Interviewer: The target is NADH-quinone oxidoreductase subunit NuoE, from Methanobacteriales.

Target sequence: MKVLNKILSRYSGKKSDLVPLLQEIQSEYGYLSEELMKEVSHFTNVPESEIYGVATFYTQFRFIPKGKKHISVCTGTACHVTGAQQIIEGMERHLNIKEGETTPDEEYSLESVGCLGCCALAPAAMVNDEIKSKLSLRNIKKLFKGYKPPESSK

Starting minibinder: GPLEAYRRRISVFMRFARYEKDPESPEHLKNLMLDTLKGISVEDGIRIMEEAYREWEEKYKEVGNKRYLVSLKVAEDVLKELRALL

Co-folded model of the target and the binder:
Amino acid sequence: MKVLNKILSRYSGKKSDLVPLLQEIQSEYGYLSEELMKEVSHFTNVPESEIYGVATFYTQFRFIPKGKKHISVCTGTACHVTGAQQIIEGMERHLNIKEGETTPDEEYSLESVGCLGCCALAPAAMVNDEIKSKLSLRNIKKLFKGYKPPESSK
Amino acid sequence: GPLEAYRRRISVFMRFARYEKDPESPEHLKNLMLDTLKGISVEDGIRIMEEAYREWEEKYKEVGNKRYLVSLKVAEDVLKELRALL
């Protein structure tokens, strides 16, 4: 709340401030949580649904927290796209989430990205800032160290 | 097309139920969806919600995450309210 109030104080609360305000909030908090969007709605006097309409127009905005281990799988066409898709699906099964999602306990998040610039390492992914190369359905289980995603074990 | 923006917003809202720790969140989420869909015809709103329901139902079949059931219930409640407007 103190940090949010500092950010808000730099803006007049006009609708035209909405995109730069959301950018600064996301830079500080990592994503645009429901609680933050309610506060922006109150501050700007813009209905929440309209704020989401603006925010979802821009691909940069995130509405779900990143996991402690954020996985970005390379899907560039020159990096063997069909192999990357199998890796994504394998990770989805291990994590019990779909691409673009975060596990309920916020331990992992999974996304696909364009070329990482490492086609020779394909199939490749970034786990936070660390490159994992030559991924296979067999070796991706090592990334999770026996992790059991919530709600999937029962 | 103009309906794609609404599909995207609903998709975002369907994801919220899995990350909510607030017991009031499903009702708030339902109201956000209903408010969003006021920008289009009731018939188009129903179609968009039915598409979202089928998508999340399929995700539930594939990964079995029980939190998807919360999203499915919210979508059912939205559909009930939209259909009552016809």

Every structure and binding outcome here is a computer prediction about the interface, not a measurement.

What does the binder mutation K66H, in helix 4, do?

Designer: It is disfavored by the calculation, so the starting design remains the template, the best design so far on which each step builds. K66 only grazes target E151 and K154, and the histidine variant has no reliably modelled complex. Such marginal contacts don't explain the loss.

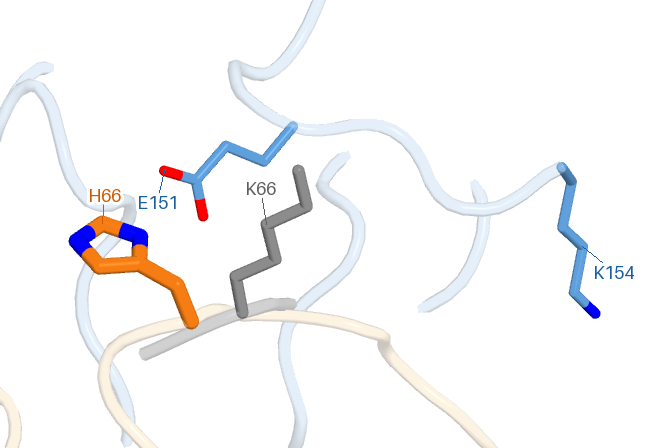
Binder K66H near target E151 and K154, with the old side chain in gray, the new one in orange and target residues in blue. Only one of the repeated predictions is pictured each time, with dashes for its possible hydrogen bonds; some don't hold up in repeat predictions, and the text doesn't count them.

Interviewer: What about R9H, in helix 1?

Designer: The calculation disfavors it, and R9 stays. The arginine lies against G53 and T56 on a target helix, whereas the variant cannot be placed with confidence. Glycine leaves a helix surface exposed, and a long side chain may cover it better than a short ring.

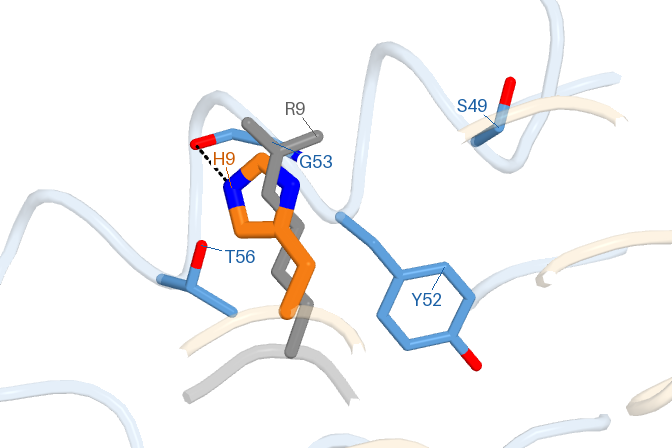
Binder R9H with target S49, Y52, G53 and T56.

Interviewer: How does V63T, in helix 3, fare?

Designer: About the same as the template, so it isn't kept. Both side chains rest against target loop residue N96, and the variant adds a backbone hydrogen bond there. Binder H28 and Y68 also gain packing on target E34 and E101, respectively, without a clear benefit.

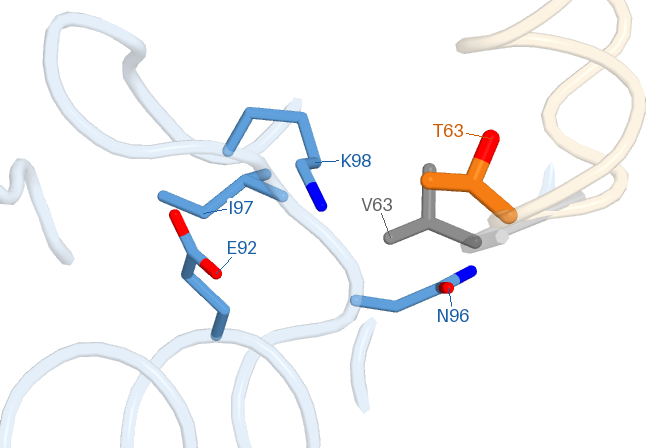
Binder V63T with target E92, N96, I97 and K98.

Interviewer: And S25N, in helix 2?

Designer: The calculation is indifferent, and S25 remains. Serine just brushes target E34, while the longer asparagine hydrogen-bonds to it. That bond may do little more than replace one with water.

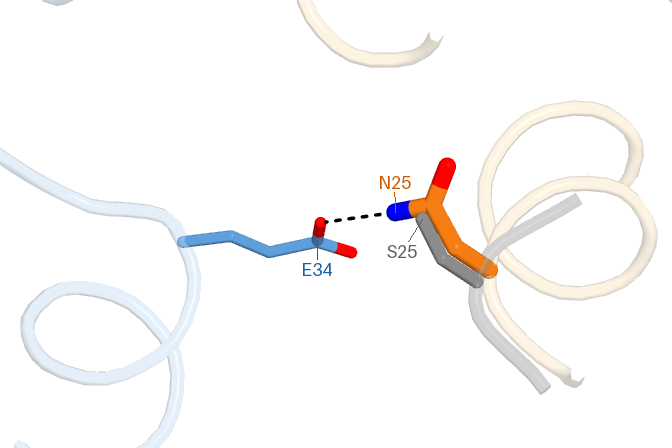
Binder S25N beside target E34.

Interviewer: What happens with L32H, also in helix 2?

Designer: It is strongly disfavored, and the template is unchanged. Leucine sits against E48 on a target helix, but with histidine no dependable arrangement emerges. A flat, polar ring may be a poor substitute for leucine against the carbon portion of that glutamate.

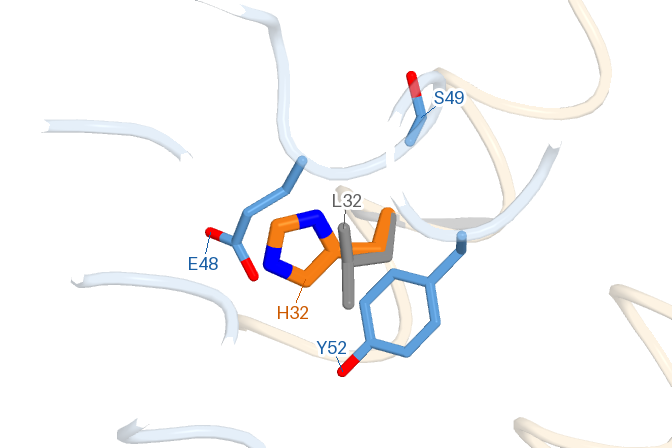
Binder L32H, laid onto the template's pose, with target E48, S49 and Y52.

Interviewer: Suppose K59R and V63T are made together in helix 3.

Designer: The pair is favored and becomes the template. R59 keeps lysine's salt bridge to target E101 and also leans on target K98. T63 again makes its backbone hydrogen bond to target N96, and binder H28 gains contact with target E34. Since V63T alone is neutral, the gain probably comes from arginine or the combination, though K59R isn't tested by itself.

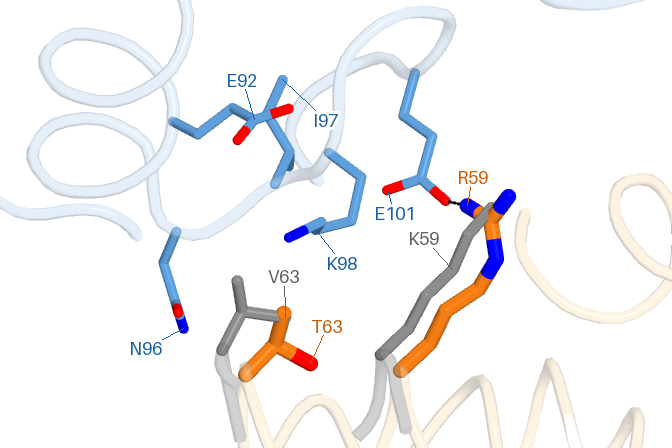
Binder K59R and V63T with target N96, I97, K98 and E101.

Interviewer: How does L32G compare with that template?

Designer: The calculation disfavors it heavily, so leucine stays. L32 here touches target E48 and S49, and the glycine variant has no trustworthy placement. Removing the side chain presumably forfeits that packing, and glycine may also loosen helix 2.

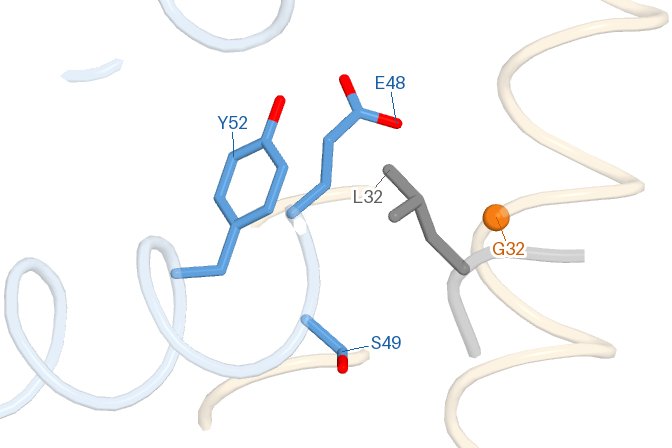
Binder L32G with target E48, S49 and Y52.

Interviewer: What about E20H, in the loop after helix 1, together with T63Y?

Designer: They come out roughly level with the template, and neither is carried forward. H20 rests against target E34 and removes a close pairing of negative charges. Y63 keeps the backbone hydrogen bond to target N96 while spreading onto I97 and K98, and binder L32 gains contact with target Y52. These changes look helpful, so the contacts don't explain the tie, and one mutation could mask the other.

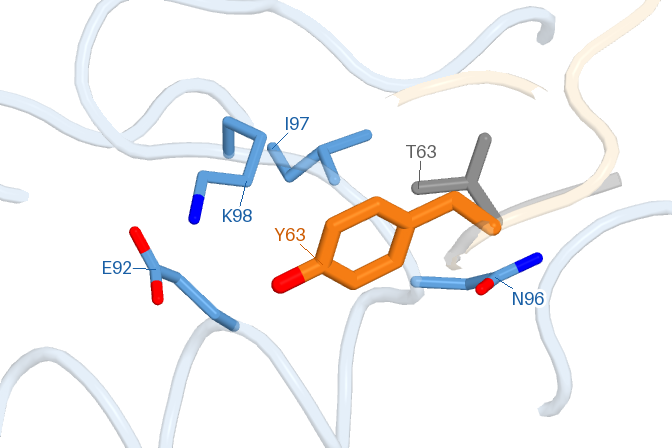
Binder T63Y with target E92, N96, I97 and K98.

Interviewer: What does F16M do in helix 1?

Designer: It is strongly favored by the calculation and joins the template. Phenylalanine contacts target Y52 and F63; methionine keeps both and reaches target E34 too. Binder L29, L32 and N65 gain packing on target E34, Y52 and E151, respectively, while binder H28 leaves E34 and binder D35 leaves target S49. A flexible hydrophobic chain may fit these aromatics better than a rigid ring, letting its neighbors settle differently.

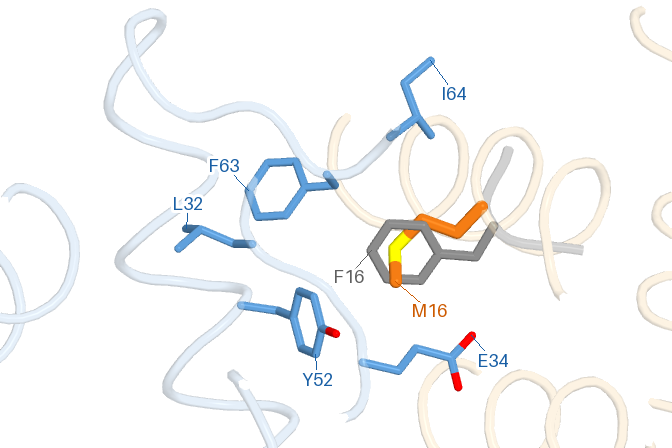
Binder F16M with target E34, Y52, F63 and I64.

Interviewer: And T63V, which restores the starting residue?

Designer: That step is disfavored, so T63 stays. Valine touches target N96, I97 and K98 but lacks the backbone hydrogen bond to N96. Binder N65 also loses target E151, although binder D35 regains target S49. The bond, present with threonine and tyrosine alike, may matter in this template, but the neutral V63T step suggests its value depends on context.

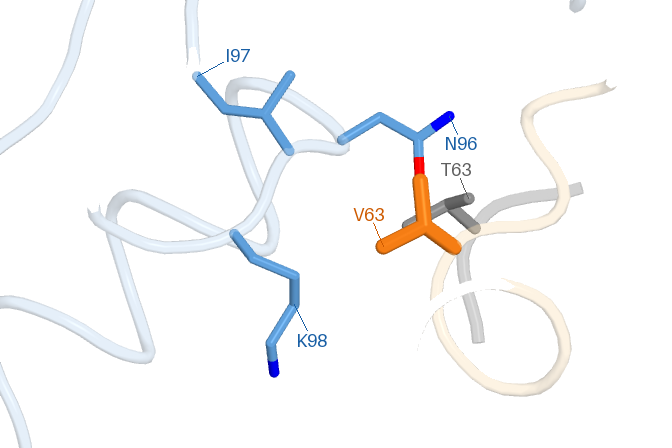
Binder T63V with target N96, I97 and K98.

Interviewer: Where does L32F land?

Designer: It is sharply disfavored and is dropped. Phenylalanine meets the same target residues as leucine: E48, S49 and Y52. However, binder H28 loses its packing on target K38 and its hydrogen bond to E48, and binder N65 loses target E151. The bulkier ring seems to fit at the expense of other contacts.

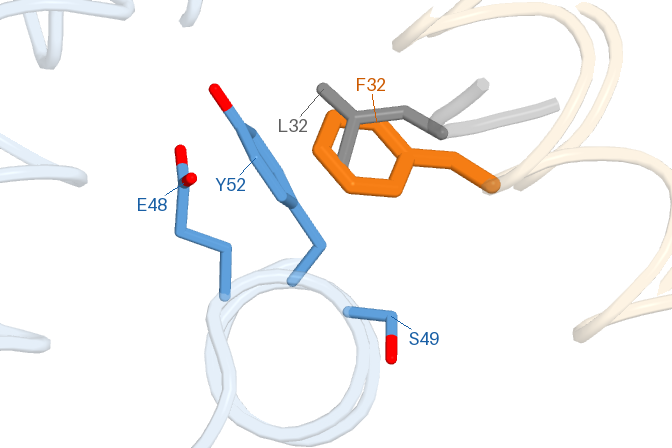
Binder L32F with target E48, S49 and Y52.

Interviewer: What about H28Q and L29H together, in helix 2?

Designer: The calculation strongly disfavors the pair, and the template stands. H28 lies against target K38 and E48 and hydrogen-bonds to E48, whereas glutamine offers only a hydrogen bond to K38. H29 scarcely reaches target E34, where leucine packs. Binder D35 regains target S49, and binder N65 loses target E151. Thinner packing along helix 2 is a plausible cause, but neither mutation can be singled out.

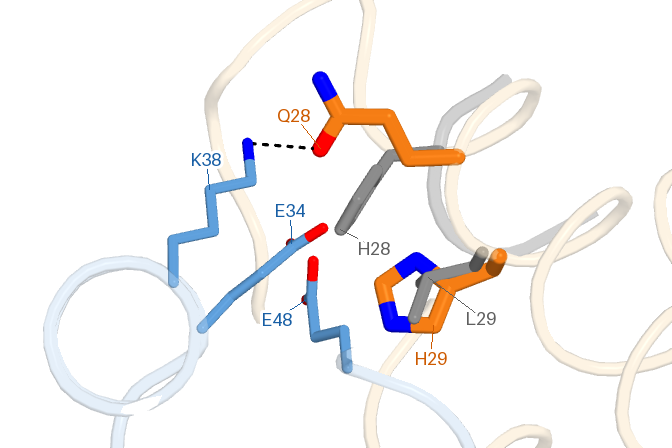
Binder H28Q and L29H with target E34, K38 and E48.

Interviewer: How does L32S do?

Designer: It is disfavored by a wide margin, so L32 is retained. Leucine spans target E48, S49 and Y52, while the serine variant yields no convincing complex. Serine is probably too small and polar to cover that patch.

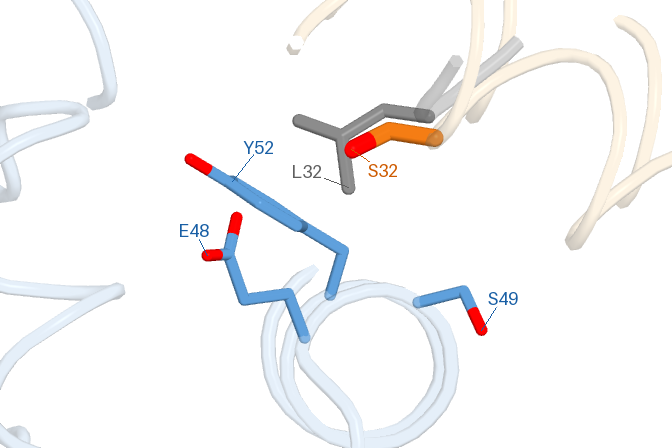
Binder L32S with target E48, S49 and Y52.

Interviewer: And Y19Q, in helix 1?

Designer: The calculation favors it, and it enters the template. Tyrosine lies against target I64, P65 and T102 and hydrogen-bonds to the T102 backbone. Glutamine keeps only the I64 contact, but binder R18 now bonds to that backbone and packs against target E101, while binder D35 hydrogen-bonds to target S49. The slimmer side chain may give R18 room to engage the loop.

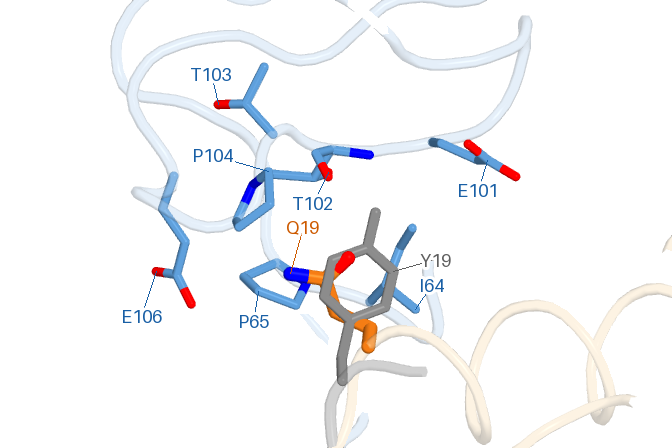
Binder Y19Q with target I64, P65, E101 and T102.

Interviewer: What comes of L32I?

Designer: It is heavily disfavored, leaving the template as it is. In place of leucine's fit against target E48, S49 and Y52, there is no reliable docked structure. Isoleucine has the same size and similar hydrophobicity but branches nearer the backbone. Alongside histidine, glycine, phenylalanine and serine, this suggests that the site depends on leucine's particular shape.

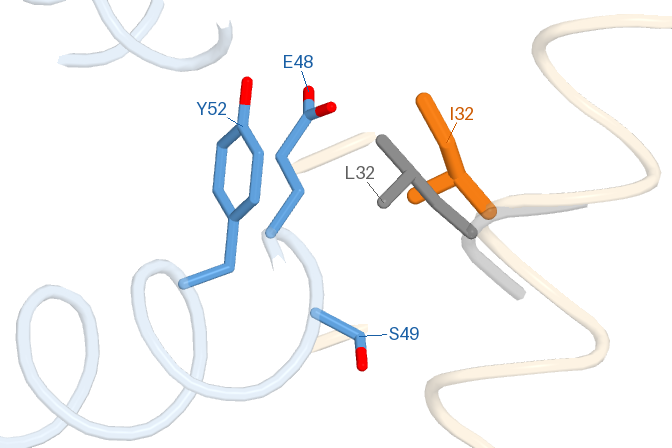
Binder L32I, laid onto the template's pose, with target E48, S49 and Y52.

Interviewer: What about D35H, further along helix 2?

Designer: It makes little difference and isn't adopted. Aspartate touches target S49 and hydrogen-bonds to it, while histidine hardly meets it. That contact comes and goes among the variants, so it probably contributes little.

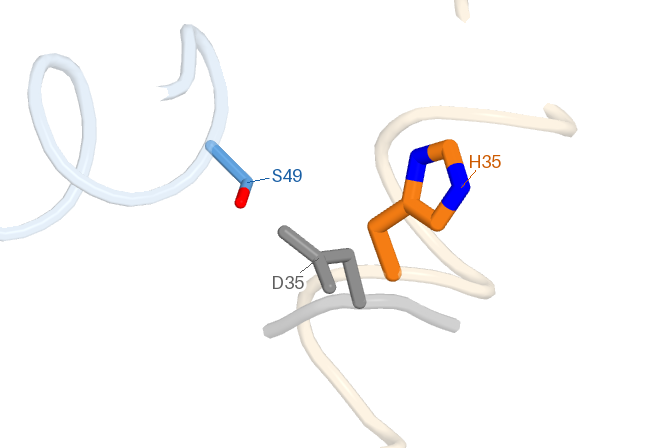
Binder D35H beside target S49.

Interviewer: How does L29Y fare in the same helix?

Designer: It is neither favored nor disfavored, and L29 stays. Tyrosine keeps the packing against target E34 and adds a hydrogen bond to it. Binder H28 gains contact with E34 as binder M16 loses it, so the changes may offset one another.

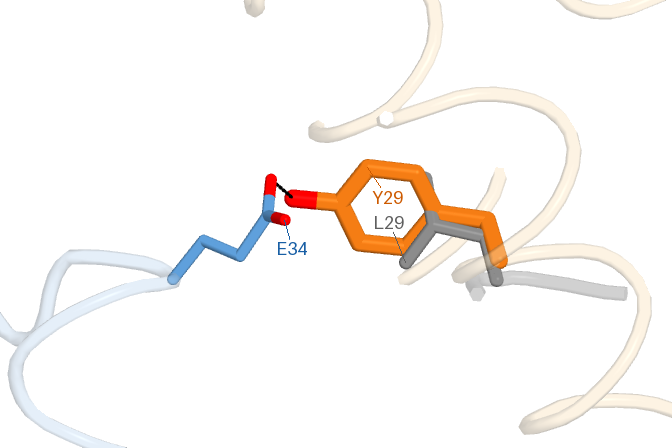
Binder L29Y beside target E34.

Interviewer: And N65S, in the loop between helices 3 and 4?

Designer: This mutation is favored by the calculation and is kept. Asparagine rests against target S152, whereas serine hydrogen-bonds to target E151. Its short side chain may place a hydroxyl well for this stretch near the target's C-terminus.

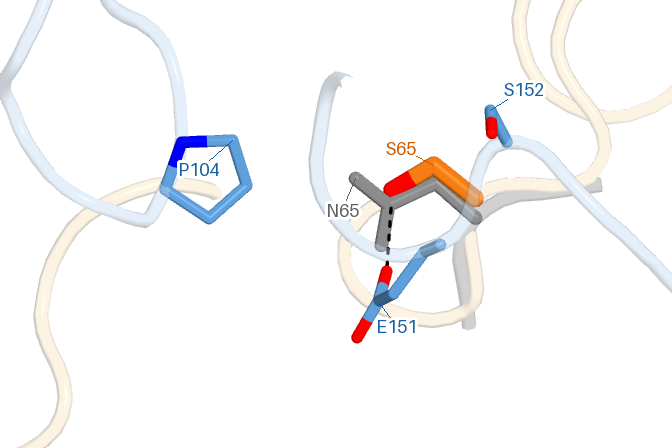
Binder N65S with target P104, E151 and S152.

Interviewer: Which design ranks highest overall?

Designer: The one carrying F16M, Y19Q, K59R, V63T and N65S. The calculation strongly favors it over the start, and its interface is predicted with confidence.

Final sequence: GPLEAYRRRISVFMRMARQEKDPESPEHLKNLMLDTLKGISVEDGIRIMEEAYREWEERYKETGSKRYLVSLKVAEDVLKELRALL

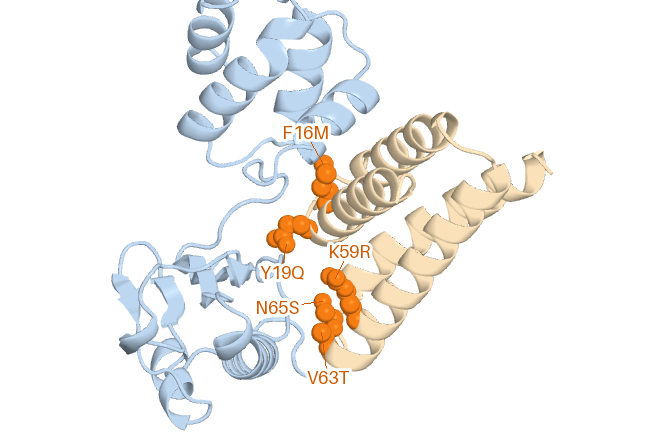
The final complex, with the target in pale blue, the binder in pale orange and side chains that differ from the start as orange spheres.

Interviewer: What does this target want from a binder?

Designer: The predictions favor well-fitted hydrophobic packing around target Y52 and F63, supplied by binder V12, F13, M16 and L32. Flexible methionine is much preferred to phenylalanine at 16, and leucine at 32 to every replacement tried. Nearby, they favor keeping the long binder R9 over target G53 and T56, and the binder H28 and L29 pair against target K38, E48 and E34.

Along the target's loops, the preference is for polar side chains. Binder R18, R59 and Y68 engage target E101, and binder E62 pairs with target K98. Glutamine is favored over tyrosine at binder 19, serine over asparagine at 65 and, in the later template, threonine over valine at 63.

The predictions argue against shrinking, enlarging or rebranching binder L32, against histidine at 9 or 66, and against combining H28Q with L29H. Added hydrogen bonds to target E34 from binder 25 or 29 bring no clear predicted gain, so a new contact is best judged together with what happens to its neighbors.